# Mutating a minibinder against a Blautia sigma factor

The target is an RNA polymerase sigma factor from Blautia.

Target sequence: MEKSEIETIYRKYFHDVFLYIRALSENESLAEEITQETFLKAMNNIEKFDGRKDIRAWLFVIAKNTYFRYCRRNKIYVGEEFSEIMQDPMQDTSPAVLDQIVQDETVRNLKRYAELIPEPYREVFHLRIYGELSFEQIGKCYQKSAGWARVTYHRARQMIRAQISQEEK

Starting binder: SREELFRLLEEALRAAARGDDDAFYTVYTLLVKLRFQAGPEDREADERIDRASRIFRALRRRARRRRRRR

Predicted complex (target, then binder):
Amino acid sequence: MEKSEIETIYRKYFHDVFLYIRALSENESLAEEITQETFLKAMNNIEKFDGRKDIRAWLFVIAKNTYFRYCRRNKIYVGEEFSEIMQDPMQDTSPAVLDQIVQDETVRNLKRYAELIPEPYREVFHLRIYGELSFEQIGKCYQKSAGWARVTYHRARQMIRAQISQEEK
Amino acid sequence: SREELFRLLEEALRAAARGDDDAFYTVYTLLVKLRFQAGPEDREADERIDRASRIFRALRRRARRRRRRR
């Protein structure tokens, strides 16, 4: 994996990962530190893989595990839903599973169209779909209500649906 | 259809519970599709999706623990 490709991934996804960790931690300084560590880990692993993985989902997994390891080391309570066992860096990824993800046209199209919509709709969509956050958690990321997050997500969803409809004509 | 996707999700969750690694990514994919398909007034779908997400998270924790051989 070339430096320029890694820098492109960093620029494209840094804010997504940052908002995700900020929602979990409610600490901007920590979120920036964890996000930077996340991309360092991603860079080390991307050098070993081809570029056909679901990068956004993979980055969120790395970010979540990096944050939980930080919390464990610092004895910070994160609740049972976020106290999962630390992800093994040697975790196996089956080639057949990777093919299933790459071959799913709906998932691939969602990723492509999501890159075309403006903020904050793009980030809220990613947090809901790939971050697996509740609308309450998303709202906290923006210092807004769960209702705001739900409305914002569904506006993003409608923008993407409109693009899908245009392309099918 | 929505109910067809939920049926497939339940089947995939049961397979993941038995340790089928391929089922984990099937569950992930179905959750993405269901989240995108659920409209703004479909609170029942949101609740079912969130419950399935919690079950999936628990199954991933279980699978990770078994692989580490505690």

All structures and mutational effects described here are computed rather than measured.

## 1. F36G

The binder mutation F36G sharply decreases predicted affinity. In the starting design, our first reference, F36 on helix 2 nestles among target residues L110, F125, R157, I160, R161 and I164. With glycine, no reliable complex is predicted, probably because this largely hydrophobic pocket is left empty.

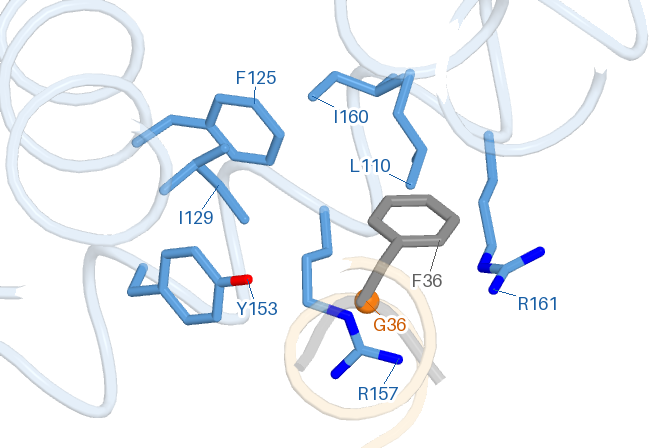
F36G, with the old side chain gray, the new residue orange, and target residues including L110, F125 and I160 blue. These views use one predicted model apiece and draw its polar contacts as dashes; the discussion ignores those that don't recur across predictions.

## 2. D22E

Predicted binding is essentially unchanged by D22E. Neither acid makes a lasting target contact from this helix 2 position. Elsewhere, binder R35 and D46 lose polar links to target I129 and R128 at no apparent cost. The reference stays.

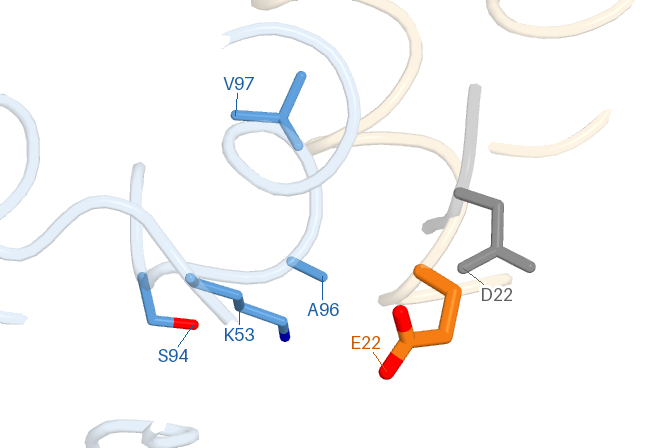
D22E with target K53, S94, A96 and V97.

## 3. F36I and D46E

Together, F36I and D46E leave predicted affinity about level, and neither is kept. In a shifted pose, isoleucine still reaches target L110, F125 and R161, suggesting that the pocket can accept a nonaromatic side chain. On helix 3, E46 keeps the salt bridge to target R150 but loses the one to R128.

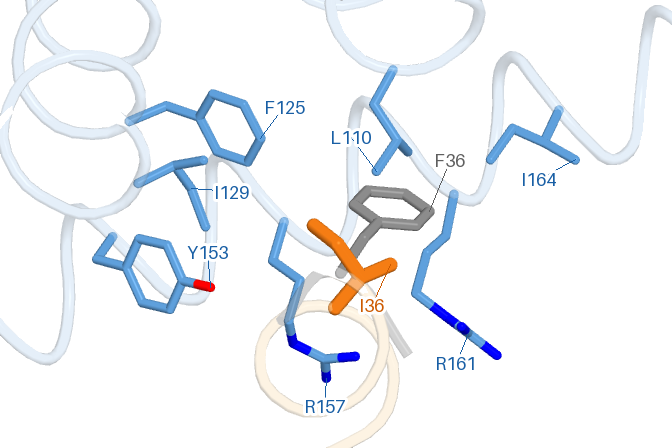
F36I with target L110, F125 and R161.

## 4. R35N and D46K

The calculation strongly disfavors R35N with D46K. Binder R35 had hydrogen-bonded to the backbone of target I129, while D46 paired with target R128 and R150. The mutant cannot be placed reliably. Lysine may repel those arginines, but the two mutations' effects cannot be separated.

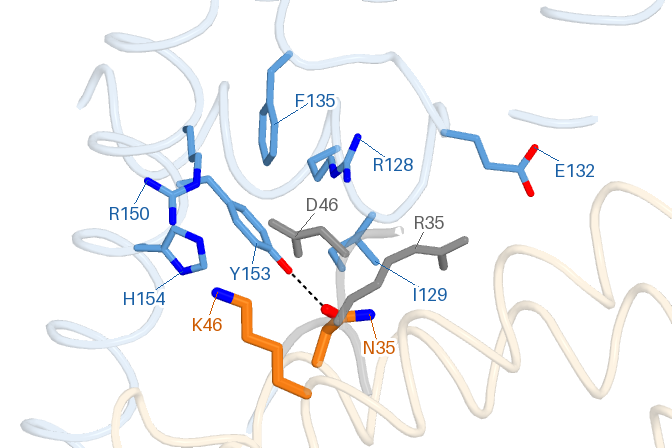
R35N and D46K with target R128, I129, E132 and R150.

## 5. R43V

R43V makes little difference to predicted binding and is not retained. On helix 3, R43 lay against the like-charged target R150, which valine only grazes as the pose shifts. Relief of repulsion may offset the lost packing.

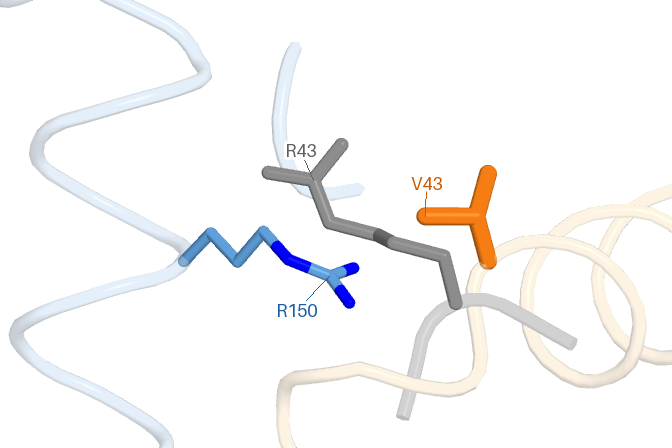
R43V with target R150.

## 6. R54E and R60Y

Predicted affinity increases with R54E and R60Y, and this helix 3 mutant becomes the reference. Position 60 trades a salt bridge to target E132 for packing against target F18 and L19, a nonpolar surface suited to a ring. Position 54 goes from brushing target E81 to no lasting contact. The binder also shifts, letting its S53 hydrogen-bond to target E132. Tyrosine offers a plausible explanation, although neither mutation is tested alone.

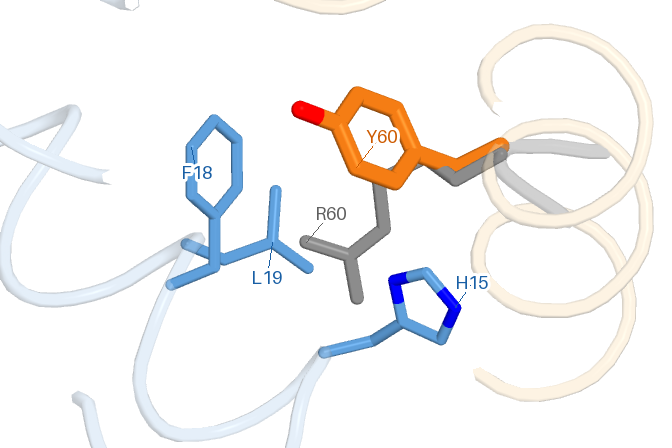
R60Y with target H15, F18 and L19, the old binder superimposed on the new pose.

## 7. D22E and F36L

Combining D22E with F36L gives a far poorer predicted binder. D22 had no stable partner, whereas F36 filled the pocket around target L110 and F125. No convincing complex emerges, and the earlier tolerance of D22E casts suspicion on leucine.

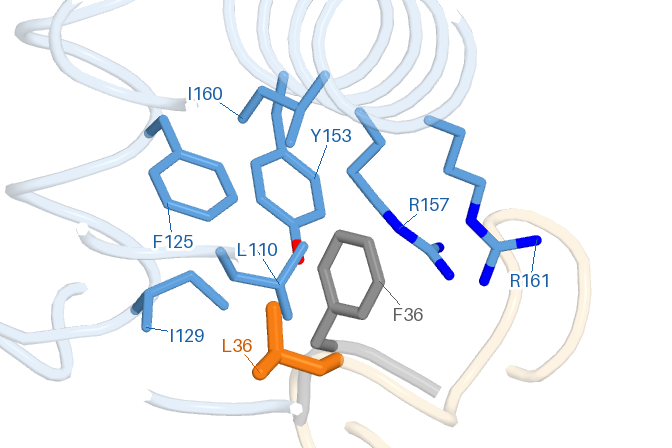
F36L with target L110, F125 and R157.

## 8. T29R

T29R is predicted to strengthen binding and joins the reference. On helix 2, threonine rested against target V102 and V107, while arginine only skims target E26 and V107. Attraction to the glutamate is possible, but such faint contacts do not explain the gain.

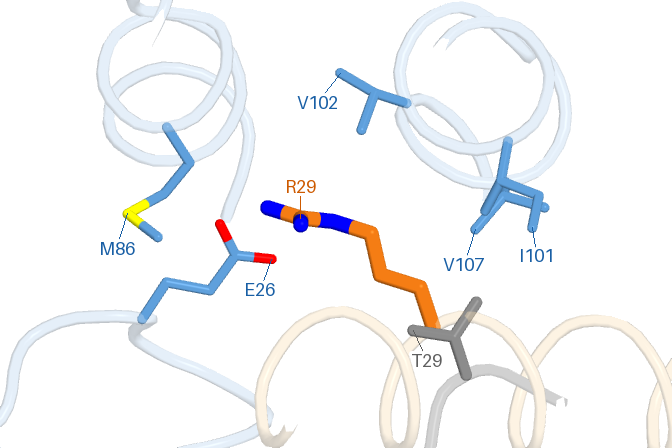
T29R with target E26, V102 and V107.

## 9. R57T and Y60I

Predicted binding is greatly reduced by R57T with Y60I. Binder R57 formed salt bridges to target D16 and E132, but threonine scarcely reaches E132. Isoleucine loses the tyrosine's packing against target F18 and L19, and the pose shifts. Helix 3 appears to lose both charged and nonpolar anchors.

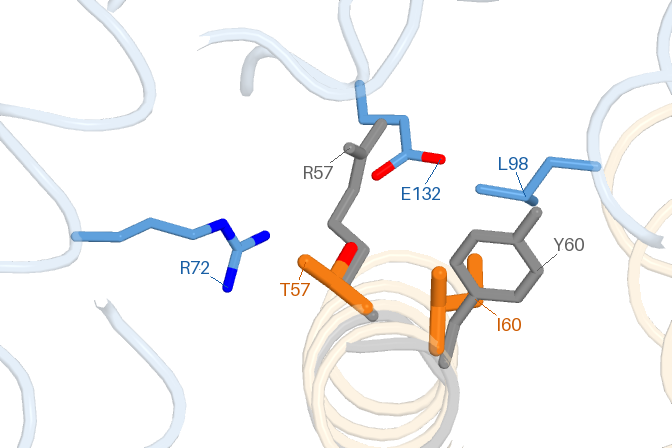
R57T and Y60I with target R72, L98 and E132, the old binder superimposed on the new pose.

## 10. R29T and Y60R

The reversions R29T and Y60R leave predicted binding roughly unchanged, so the reference stays. T29 lightly touches target I101 and D104. Position 60 leaves target F18 and L19 for Y77 and a salt bridge to E132. The shifted pose may compensate, showing why earlier gains cannot simply be subtracted.

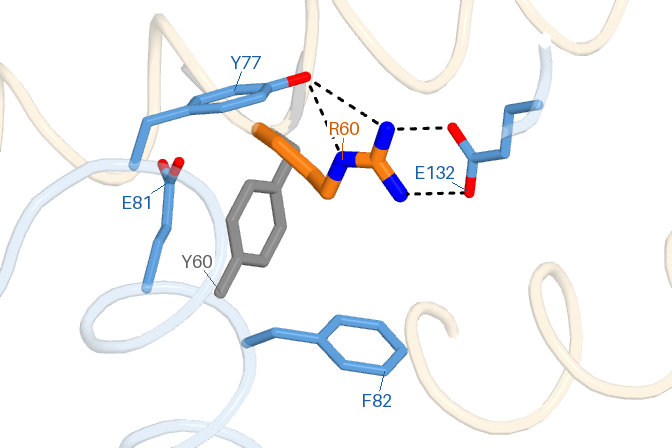
Y60R with target Y77 and E132, the old binder superimposed on the new pose.

## 11. R29M and R57Y

R29M with R57Y is predicted to weaken binding. Methionine packs against target V107, and tyrosine hydrogen-bonds to target E132. However, the salt bridges of position 57 disappear, as does that between binder R61 and target D16 in the shifted pose. The new contacts seem insufficient to replace these charge pairs.

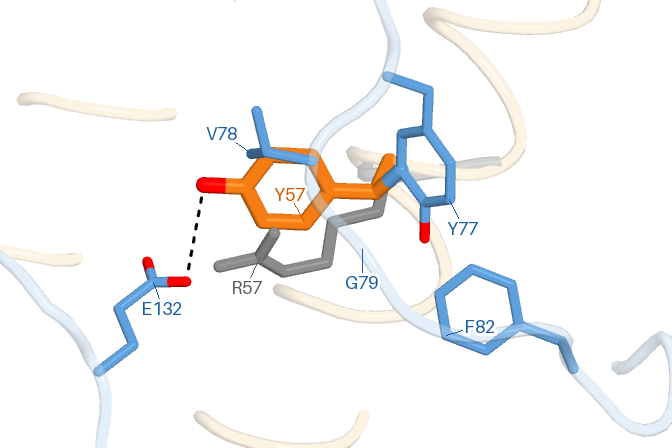
R57Y with target Y77, F82 and E132, the old binder superimposed on the new pose.

## 12. Y28W and F36E

Predicted affinity decreases steeply for Y28W with F36E, and no dependable pose is found. On helix 2, Y28 had contacted target A23 and Y130. Tryptophan might crowd that site, while glutamate would bring a charge into the pocket lined by target L110 and F125. Either could contribute.

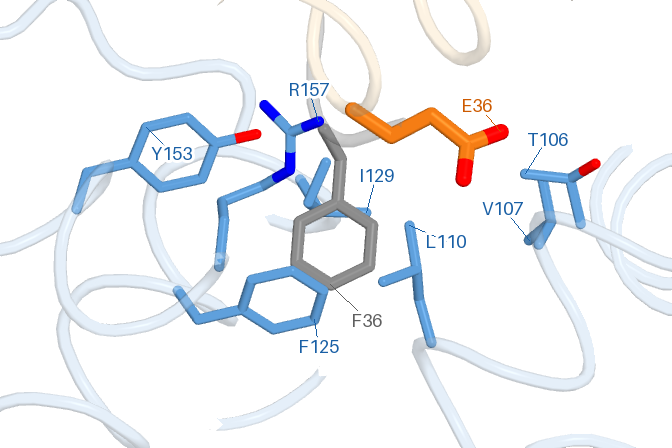
F36E with target L110, F125 and R157.

## 13. F36L

F36L alone is strongly disfavored by the calculation. The ring's contacts with target L110, F125 and their neighbors give way to an uncertain pose. Isoleucine was tolerated in an earlier background alongside D46E, so shape and context probably matter as well as hydrophobicity.

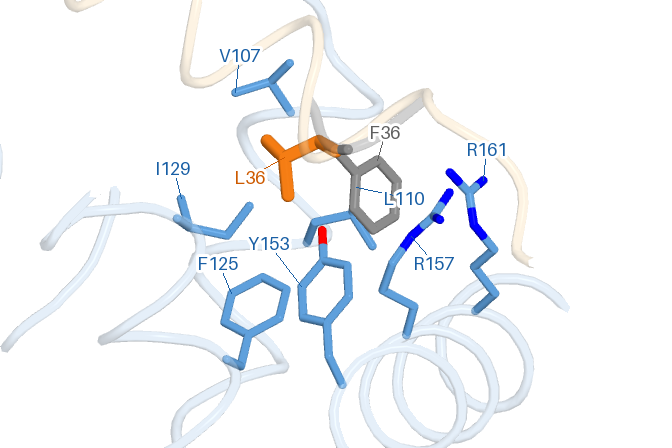
F36L with target V107, L110 and F125.

## 14. R57E

The charge reversal R57E yields a much poorer predicted binder, with no well-defined placement. Arginine had bridged target D16 and E132 despite the nearby target R56. Glutamate would presumably repel both acids.

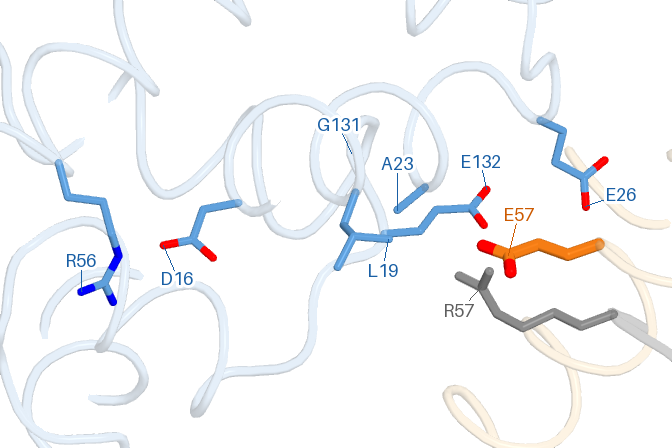
R57E with target D16, R56 and E132.

## 15. R29W and E41D

Predicted binding is improved by R29W with E41D, and both enter the reference. Where arginine made only glancing contact, tryptophan lies against target A23, V107, K111 and Y130, plausibly covering more nonpolar surface. In the binder's loop, D41 preserves the salt bridge to target R150, which binder P40 now also touches. The contacts point toward tryptophan, but the shorter acid may contribute too.

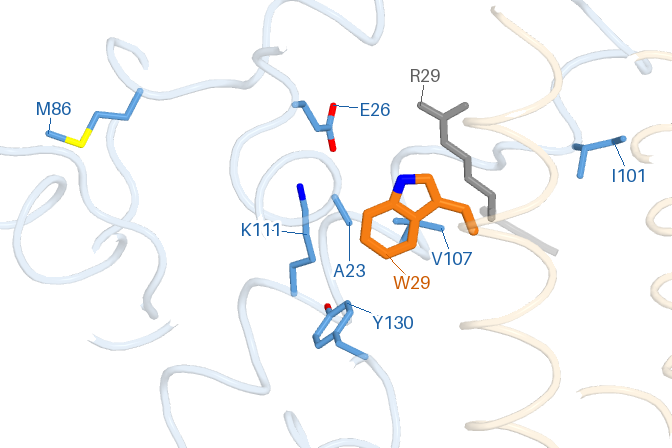
R29W with target A23, V107, K111 and Y130.

## 16. Q37W and S53R

Q37W with S53R greatly decreases predicted affinity. W37 keeps its backbone hydrogen bond to target R157 and adds packing against R161 and I164. R53 replaces a hydrogen bond to target E132 with a salt bridge. Yet binder Y28, W29 and P40 lose contact with target Y130, K111 and R150, respectively, so the added bulk may disturb the wider fit.

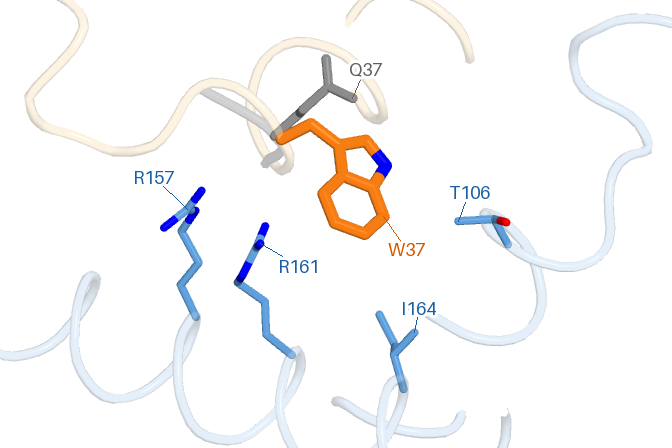
Q37W with target R157, R161 and I164.

## 17. R43F and F56R

The calculation is about neutral on R43F with F56R, and neither is adopted. Previously unengaged, position 43 now rests against target R150. Arginine at binder position 56 retains contact with target L19 and adds salt bridges to D16 and E132. As the pose shifts, binder W29 loses target K111 and Y130, perhaps cancelling those gains.

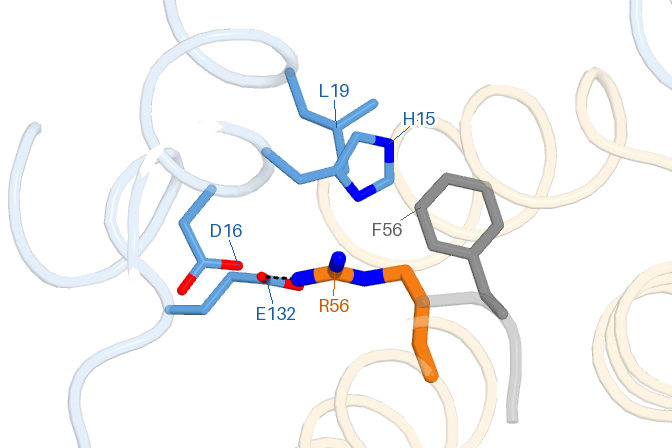
F56R with target H15, D16, L19 and E132.

## 18. F36L and F56R

Pairing F36L with F56R is predicted to weaken binding severely. In a shifted pose, leucine contacts target V107, L110, F125 and I129 but lacks the ring's packing against R157, I160 and R161. Binder position 56 exchanges target L19 for a salt bridge to E132. Merely occupying the pocket appears insufficient.

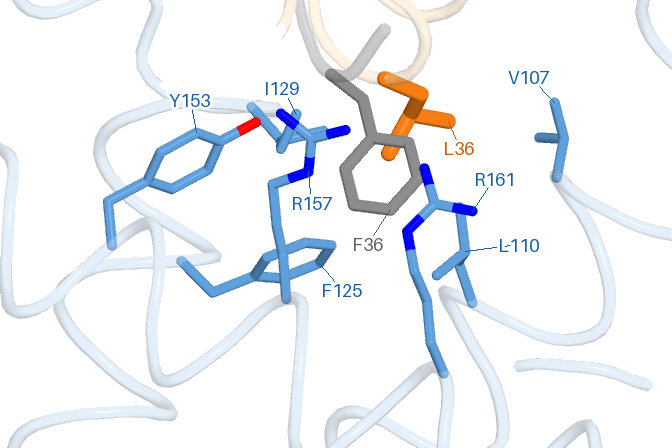
F36L with target V107, L110, F125 and I129.

## 19. F36L and R43F

F36L with R43F is heavily disfavored by the calculation, which finds no trustworthy complex. In the reference, F36 fills the pocket at target L110 and F125, while R43 has no lasting partner. Leucine's effect alone could account for the loss.

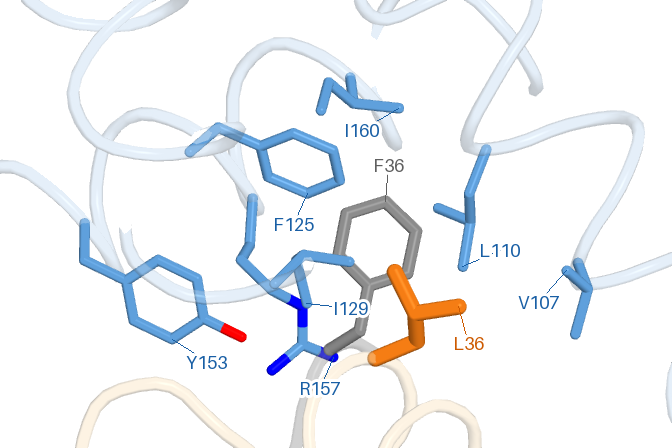
F36L with target L110, F125 and I160.

## What the target wants from a binder

Mutant 15 is the best design, carrying T29W, E41D, R54E and R60Y relative to the start. It is a far better predicted binder than the starting design, with a confidently modelled interface.

Final binder: SREELFRLLEEALRAAARGDDDAFYTVYWLLVKLRFQAGPDDREADERIDRASEIFRALYRRARRRRRRR

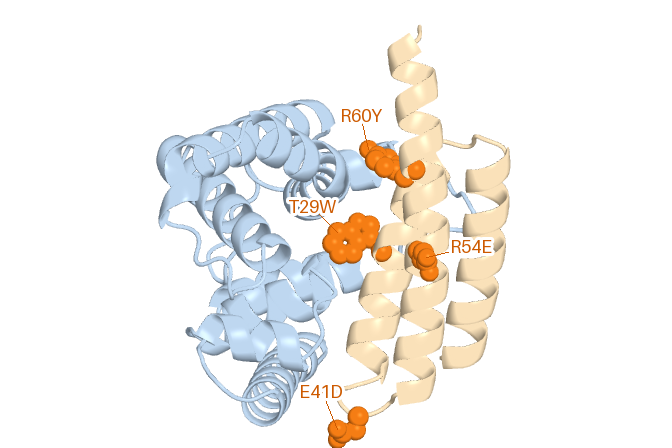
The final complex, with the target pale blue, the binder pale orange, and side chains that differ from the start as orange spheres.

On helix 2, the predictions favor phenylalanine at position 36, filling the pocket around target L110 and F125. They also favor a design with a broad aromatic side chain at 29, against target V107 and Y130. Nearby, the favored designs keep binder R35 beside target I129, and acids at 41 and 46, which in the final model pair with target R150 and R128.

On helix 3, the predictions favor arginine at 57, between target D16 and E132. Tyrosine at 60 suits target F18 and L19, although arginine is accommodated in another pose. Positions 22 and 43 appear more permissive.

The calculations argue against glycine or leucine at 36 and an acid at 57. From paired mutations only, they also caution against glutamate at 36, neutral residues at 57, R35N with D46K, and added bulk at 37 and 53. New contacts seem to raise predicted affinity only when they cost little elsewhere in the interface.